Tuning a nanobody against an Aspergillus DUF7587 protein

The starting design is a 126-residue nanobody that sits with all three CDR loops, and a little of its framework, against a DUF7587 domain-containing protein from Aspergillus. Every structure and binding outcome here comes from computation, and none has been measured.

Target sequence: MNPIPARFYRVQHDGSYTIFDHVDGFESPGHYQMAYSFWLNRGKLESHLNWKARSDQPTPFISVFDNLGDANDRALLLRQRNTGVFVAEIDTSSLQGAVLDIEFAEGVIKLPVWVNEESGVTIVSTSAVRTHLEVGLSVSQESEWFALDHIPYSMIRGIRNY

Starting nanobody: QVQLVESGGGLVQAGGSLRLSCAASGRTARVAYIGWFRQAPGKEREIVGAINIKAGEKYYADSVRGRVTISRDYAQNTVYLQMNSLKPEDTAVYYCAADRRFRRDKTTRDSEYDYWGQGTQVTVSS

The predicted pose of the binder on its target:
Amino acid sequence: MNPIPARFYRVQHDGSYTIFDHVDGFESPGHYQMAYSFWLNRGKLESHLNWKARSDQPTPFISVFDNLGDANDRALLLRQRNTGVFVAEIDTSSLQGAVLDIEFAEGVIKLPVWVNEESGVTIVSTSAVRTHLEVGLSVSQESEWFALDHIPYSMIRGIRNY
Amino acid sequence: QVQLVESGGGLVQAGGSLRLSCAASGRTARVAYIGWFRQAPGKEREIVGAINIKAGEKYYADSVRGRVTISRDYAQNTVYLQMNSLKPEDTAVYYCAADRRFRRDKTTRDSEYDYWGQGTQVTVSS
Repeated sequence: MNPIPARFYRVQHDGSYTIFDHVDGFESPGHYQMAYSFWLNRGKLESHLNWKARSDQPTPFISVFDNLGDANDRALLLRQRNTGVFVAEIDTSSLQGAVLDIEFAEGVIKLPVWVNEESGVTIVSTSAVRTHLEVGLSVSQESEWFALDHIPYSMIRGIRNY
Repeated sequence: QVQLVESGGGLVQAGGSLRLSCAASGRTARVAYIGWFRQAPGKEREIVGAINIKAGEKYYADSVRGRVTISRDYAQNTVYLQMNSLKPEDTAVYYCAADRRFRRDKTTRDSEYDYWGQGTQVTVSS
């Protein structure tokens, strides 16, 4: 598994499905969401990754970038049509490599992830998704990763408003 | 803050079946595991089984393997414990519990769960 970057960058705006506050950090609104096996297919993943077209429903995925340049570029584009745009810098020093076992109808698939065991934070690269779930993703950027369900406020080092 | 409420307990004849429910409310987005435990009088509380409610992975204790099934209703945010071929030895108070941590090992000790329901009595008559 490739080294994790020192920082991730979350681009958020007032229209984002992901909820943010200064107590809990980022949370997907989806405590009523389907199991990951429902979401981990090409159609659902490409819909989530296509930032130019809004997904029809919230997902458990919280998109982050592995570099500030790509996050800044996305924030400047989103600002053209959205209010409340900001970029949060996320520290990764507490994360360790692990394996998430995901139950599909056909069996269990082992997905390499980065986690903090105590908080439950789980982050996966789009590269790992392509390789281990054998899905072709045509719209993903190489720099884009997913956090699953939440990113705690304690990992946020700073916020830049646009 | 996660609140858990068990239901579905009662009296059942040996060989019968029973379905327990664990309804979760509050800050459930970060819950990773729901575990089912039981405690018979004079015995230590023991795991029955557990589910990773997002990834779907399940665990069953050897004492109940093949006789129980854990499932989830995502629309109702409820986890079920279906118990079949019940024996008098299954008589206990059954608890559901929630754990927010990521687990490398599939251990499900009761000390690892932070949130607990009040329990529901299951009595299996011979």

Residues are numbered sequentially along each chain, with no antibody numbering scheme. In CDR1, the nanobody's R27 forms salt bridges with the target's D24 and E27, and its R30 rests against the target's H150. In CDR2, K54 pairs with the target's D149, while K54 and A55 make backbone hydrogen bonds to the target's Y36 and E103, respectively. In CDR3, F102 lies against the target's A98, V115 and E117, with R101 and R104 reaching its E118 and E117. The framework residue Y74 covers the target's Q33, M34 and A35.

Each mutant is built on the running best, initially this design, and compared with it. Substitutions always refer to the nanobody.

It seems from the prediction that the R30K mutant binds the target far less strongly than the running best. The CDR1 arginine lies against the target's H150, and with lysine the model cannot settle on a complex. Since the charge is unchanged, the position may depend on arginine's longer reach or its flat guanidinium group, which can stack on a histidine ring.

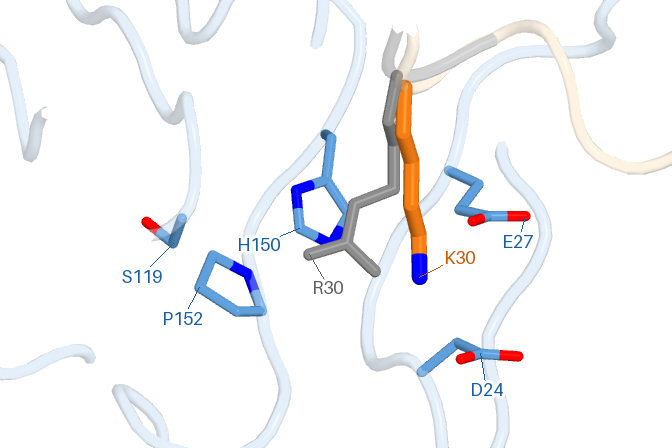
R30K near the target's D24, E27, S119 and H150, with the old side chain in gray, the new one in orange and target residues in blue. Dashes in these pictures mark polar contacts in a single prediction; the text counts only contacts that most of the models share.

K54H, in CDR2, likely disfavors complex formation by a wide margin in the model. Lysine lies along the target's Y36 and forms a salt bridge with its D149, whereas the mutant has no reliable placement. Histidine is shorter and mostly neutral, so it is probably a poor partner for that aspartate.

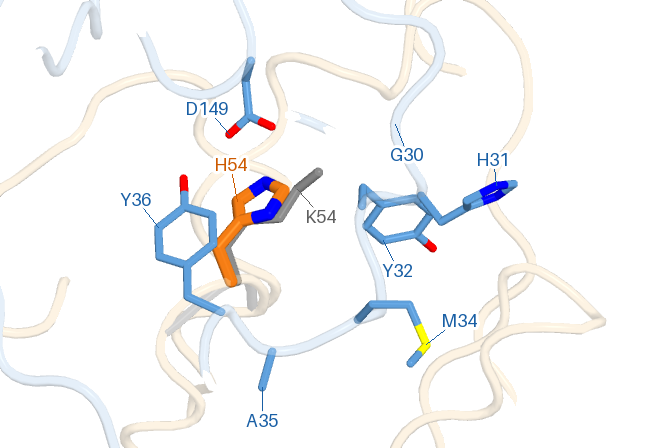
K54H with the target's Y32, M34, A35, Y36 and D149.

Introduced into the running best, R30D produces a large predicted loss in binding. The arginine's contact with the target's H150 gives way to an uncertain pose. Aspartate brings a negative charge near the target's D24 and E27, which may add repulsion, though lysine's result suggests that losing the arginine is damaging enough.

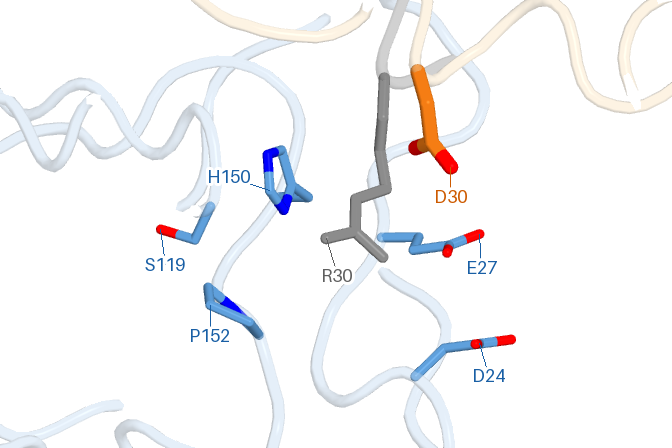
R30D with the target's D24, E27, S119 and H150.

The modelled interaction between the target and the R27N, R101L double mutant suffers badly. R27 in CDR1 bridges to the target's D24 and E27, and R101 in CDR3 lies against its E118. With both gone, no dependable complex emerges. Removing positive charge from two acidic patches is a plausible cause, but the cost cannot be divided between the substitutions.

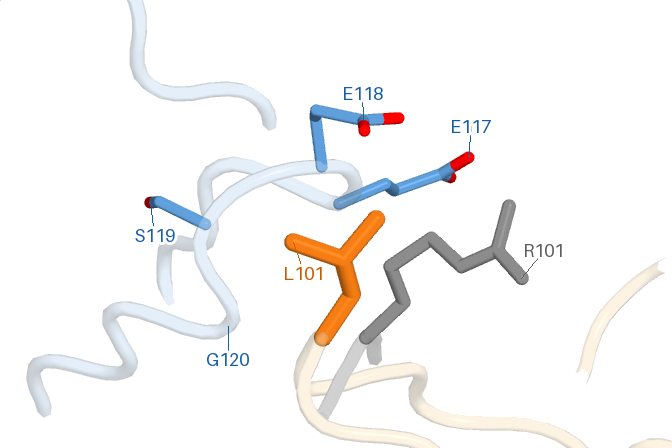
R101L, laid onto the earlier design's pose, with the target's E117, E118, S119 and G120.

The R27F mutant is predicted to bind less strongly than the running best. Phenylalanine cannot replace the arginine's salt bridges with the target's D24 and E27, and the mutant's position on the target becomes uncertain. A hydrophobic ring presumably has little to offer a pair of carboxylates.

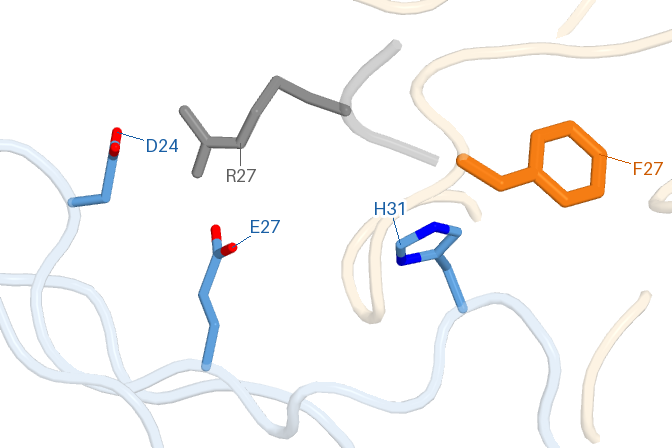
R27F, laid onto the earlier design's pose, with the target's D24, E27 and H31.

Together, A32K and F102W likely favor complex formation, the model suggests. The CDR1 alanine has no consistent contact, but lysine reaches the target's G120, hydrogen bonds to its backbone and forms a salt bridge with the target's D149. In CDR3, tryptophan keeps phenylalanine's contacts with the target's A98, V115 and E117, including the backbone hydrogen bond to E117. The nanobody's R30 and K54 also settle against the target's E27 and D149, respectively. New polar contacts and a broader ring could each help, and neither is tested alone. This mutant becomes the running best.

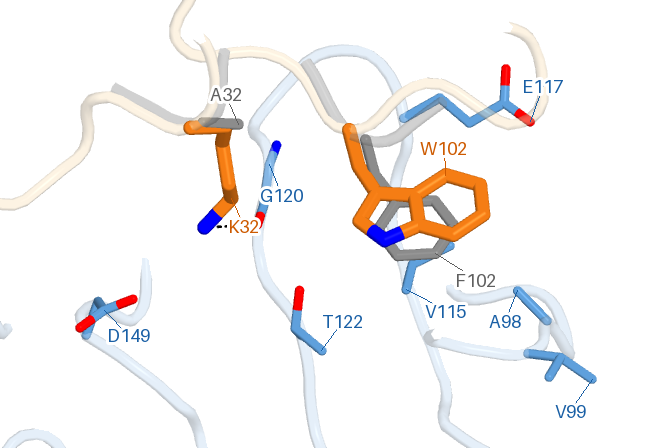
A32K and F102W with the target's A98, V115, E117, G120 and D149.

R100Y, introduced into this running best, produces a steep drop in computed binding. The CDR3 arginine only grazes the target's S119 and G120, yet with tyrosine the model finds no convincing complex. Such light contacts do not explain the loss. A rigid, bulky ring may crowd this spot or disturb the loop.

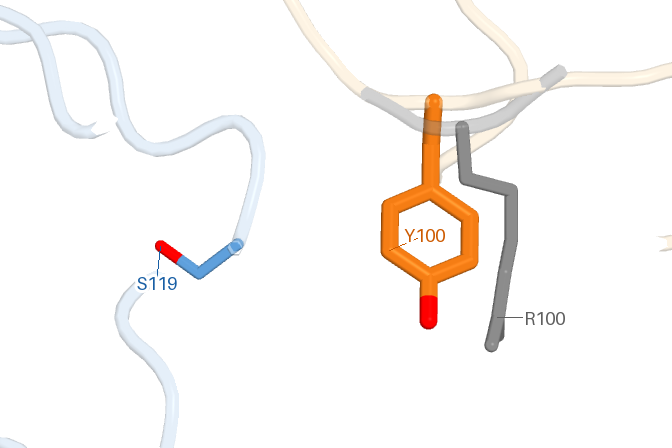
R100Y beside the target's S119.

The predicted interaction between the target and the K54E, R104L mutant suffers heavily. K54 in CDR2 has a salt bridge with the target's D149, and R104 in CDR3 has one with its E117. Neither new residue can make such a bridge, and the pose is left unresolved. A glutamate facing D149 is an obvious suspect, although the leucine may contribute.

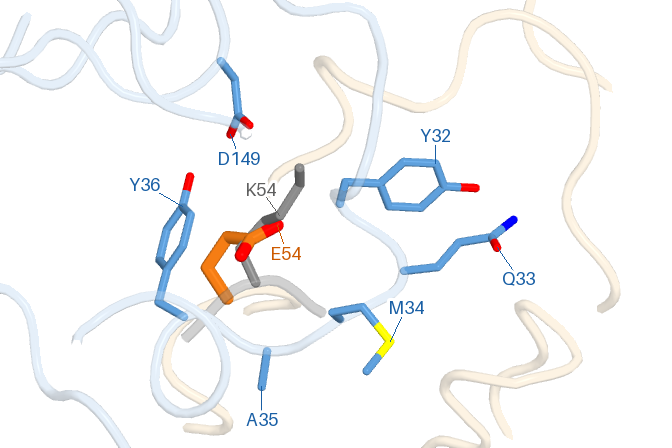
K54E with the target's M34, A35, Y36 and D149.

It seems that the R27K mutant binds about as strongly as the running best in the model. Arginine bridges to the target's D24 and E27, while lysine lies against D24 and keeps only that bridge. Set beside phenylalanine, this suggests that positive charge matters here more than exact shape. The running best keeps R27.

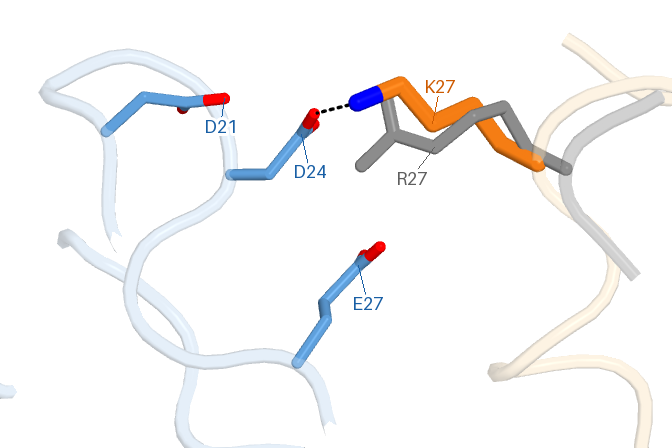
R27K with the target's D21, D24 and E27.

K54P is predicted to strongly disfavor complex formation. Proline preserves the contact and backbone hydrogen bond with the target's Y36, but loses all contact with its D149. In CDR1, R27 picks up a salt bridge with the target's D21 and R30 a hydrogen bond to the backbone of its D24, without making up the difference. The lost charge pair is the likeliest cause, though proline may also strain CDR2.

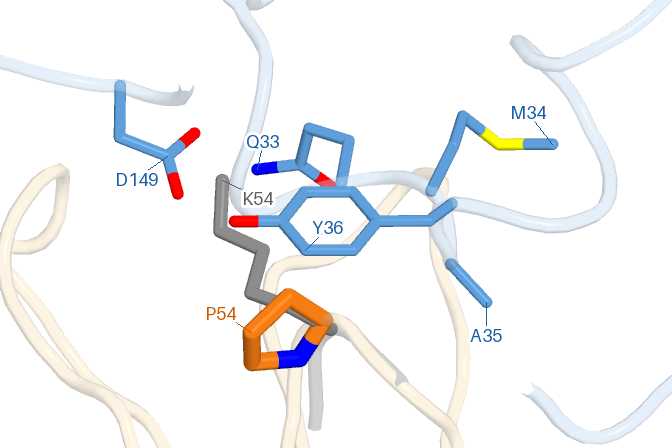
K54P with the target's M34, A35, Y36 and D149.

Introduced into the running best, K54W produces a large loss in predicted binding. The lysine's contacts with the target's Y36 and D149 give way to a complex the model cannot place with confidence. Like the other replacements here, tryptophan offers no dependable positive charge for D149, and its bulk may be a further burden.

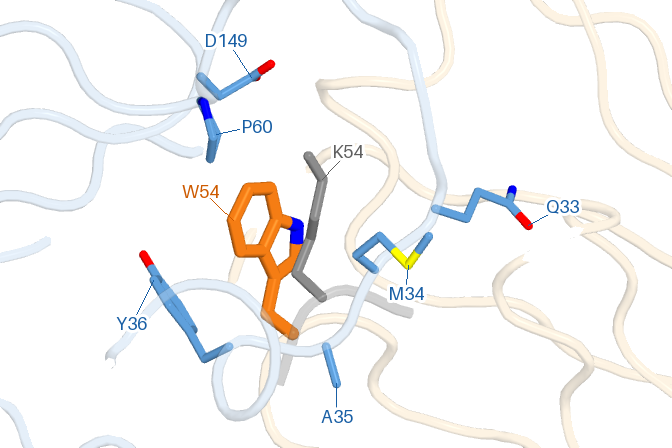
K54W with the target's A35, Y36, P60 and D149.

The modelled interaction between the target and the K106I mutant benefits. Neither lysine nor isoleucine makes a lasting target contact from this CDR3 position. Elsewhere, R27 settles against the target's D24, the nanobody's E57 no longer sits close to the like-charged D101 of the target, and R104 loses its salt bridge with the target's E117. These mixed shifts do not clearly explain the gain, which may arise indirectly through the shape of CDR3. K106I is carried forward.

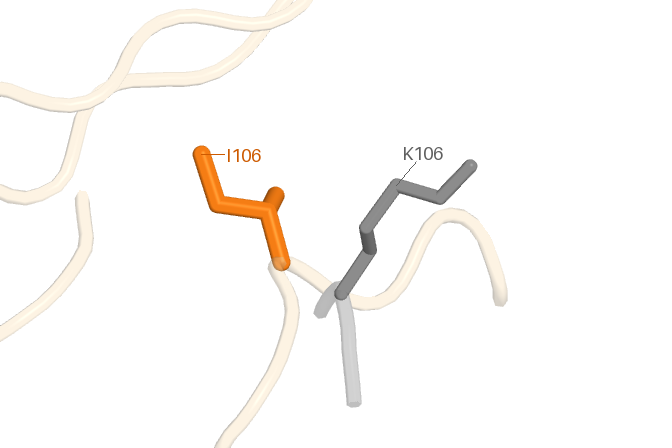
K106I, with no target residue close enough to be drawn.

The A29S mutant appears in the prediction to bind about as strongly as the running best. The CDR1 alanine just brushes the target's D149, while serine donates a hydrogen bond to its E27. That bond may do little more than replace one to water, and the substitution is not kept.

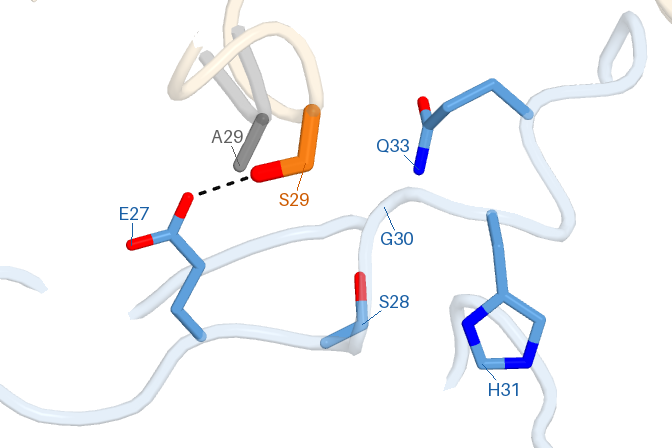
A29S with the target's E27, S28, G30 and Q33.

R101M likely disfavors complex formation, and the computed effect is large. The CDR3 arginine lies against the target's E117 and E118 and forms a salt bridge with E118, whereas methionine only skims the target's D149. The nanobody's W102 loses its backbone hydrogen bond to E117, and its Y74 leaves the target's M34, while framework residues R72 and N77 meet the target's A35 and Y32. The arginine therefore seems to help hold CDR3, and with it the wider interface, in place.

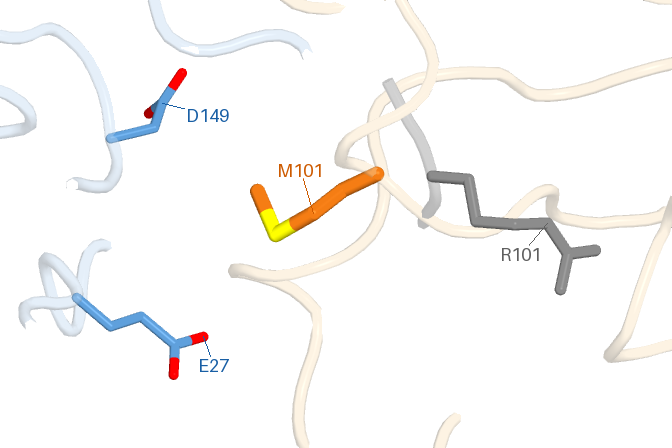
R101M, with the old binder laid onto the new pose, near the target's E27 and D149.

Introduced together, A29S and D99N produce a predicted loss in binding. Serine again hydrogen bonds to the target's E27, and CDR3 position 99 has no stable target contact with either side chain. The nanobody's R30 trades its hydrogen bond to the target's S119 backbone for one to the D24 backbone, while K32 and R103 show salt bridges with the target's D149 and E117. Because A29S alone is neutral, D99N is the probable cause, perhaps because the aspartate supports the loop's shape. Neither is kept.

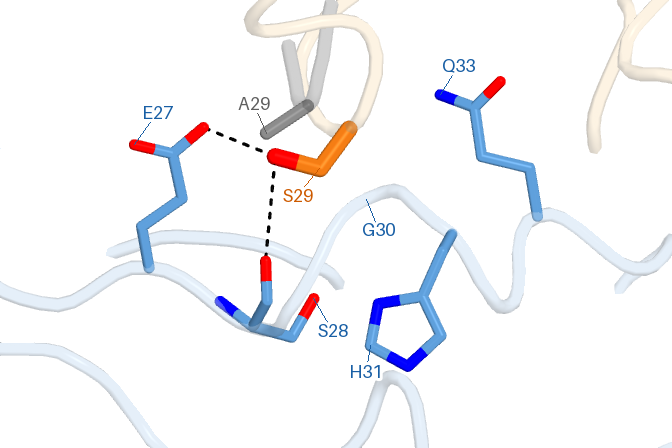
A29S with the target's E27, S28, H31 and Q33.

The interaction between the target and the E57G mutant is predicted to benefit. This CDR2 position makes only glancing contact with the target's E103 before and after, so no new bond explains the gain. Removing a negative charge near the target's D101 and E103 may ease repulsion, or glycine may let the loop relax. E57G joins the running best.

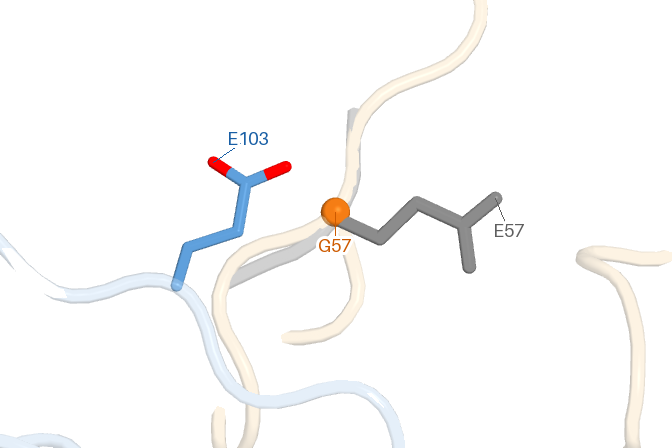
E57G beside the target's E103.

It seems that the I53V, R100V mutant matches the running best in predicted binding. Position 53 in CDR2 stays in light contact with the target's A35, and position 100 in CDR3 with its S119 and G120. Unless the substitutions offset each other, position 100 can do without its charge, which points to the ring as the trouble with R100Y. Neither valine is carried forward.

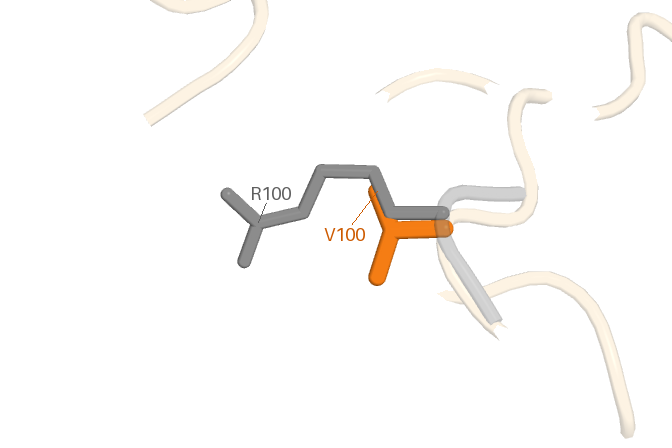
R100V, with no target residue near enough to be shown.

A29S, now on the background containing E57G, likely leaves modelled complex formation unaffected. Alanine sits loosely by the target's E27, S28, Y32 and D149, and serine once more hydrogen bonds to E27. The bond is reproducible but apparently adds little, so A29 stays.

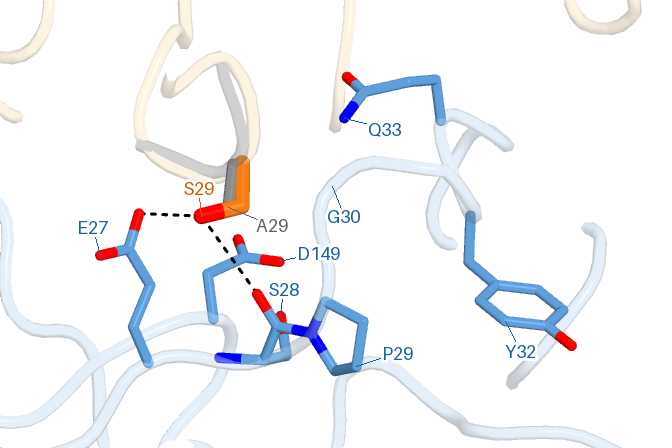
A29S with the target's E27, S28, Y32 and D149.

The best design overall carries A32K, E57G, F102W and K106I. It is predicted to bind far better than the start, and the model is confident of its interface.

Final nanobody: QVQLVESGGGLVQAGGSLRLSCAASGRTARVKYIGWFRQAPGKEREIVGAINIKAGGKYYADSVRGRVTISRDYAQNTVYLQMNSLKPEDTAVYYCAADRRWRRDITTRDSEYDYWGQGTQVTVSS

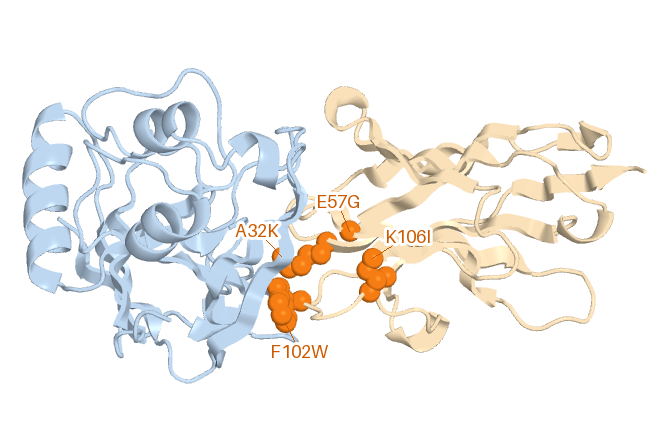
The whole final complex, with the target in pale blue, the nanobody in pale orange and the side chains that differ from the start as orange spheres.

Against this acidic surface, the predictions favor well-placed positive side chains. The nanobody needs lysine at 54, facing the target's D149, and arginine at 101, facing its E118. Position 30 calls for arginine specifically, lying against the target's E27 and H150 and bonding to the S119 backbone. Position 27 accepts arginine or lysine beside the target's D24.

The favored design also has lysine at 32, bonding to the target's G120 backbone, and tryptophan at 102, over its A98, V115 and E117, although these two are supported only as a pair. The nanobody's Y74 covers the target's Q33 to A35, and backbone hydrogen bonds join nanobody positions 54, 55 and 102 to the target's Y36, E103 and E117.

At the margins, the predictions prefer glycine to glutamate at 57 and isoleucine to lysine at 106, and are indifferent to serine at 29. They argue against removing the positive charge at 27, 54 or 101, replacing R30 even with lysine, putting tyrosine at 100 and, less directly, turning the nanobody's D99 into asparagine.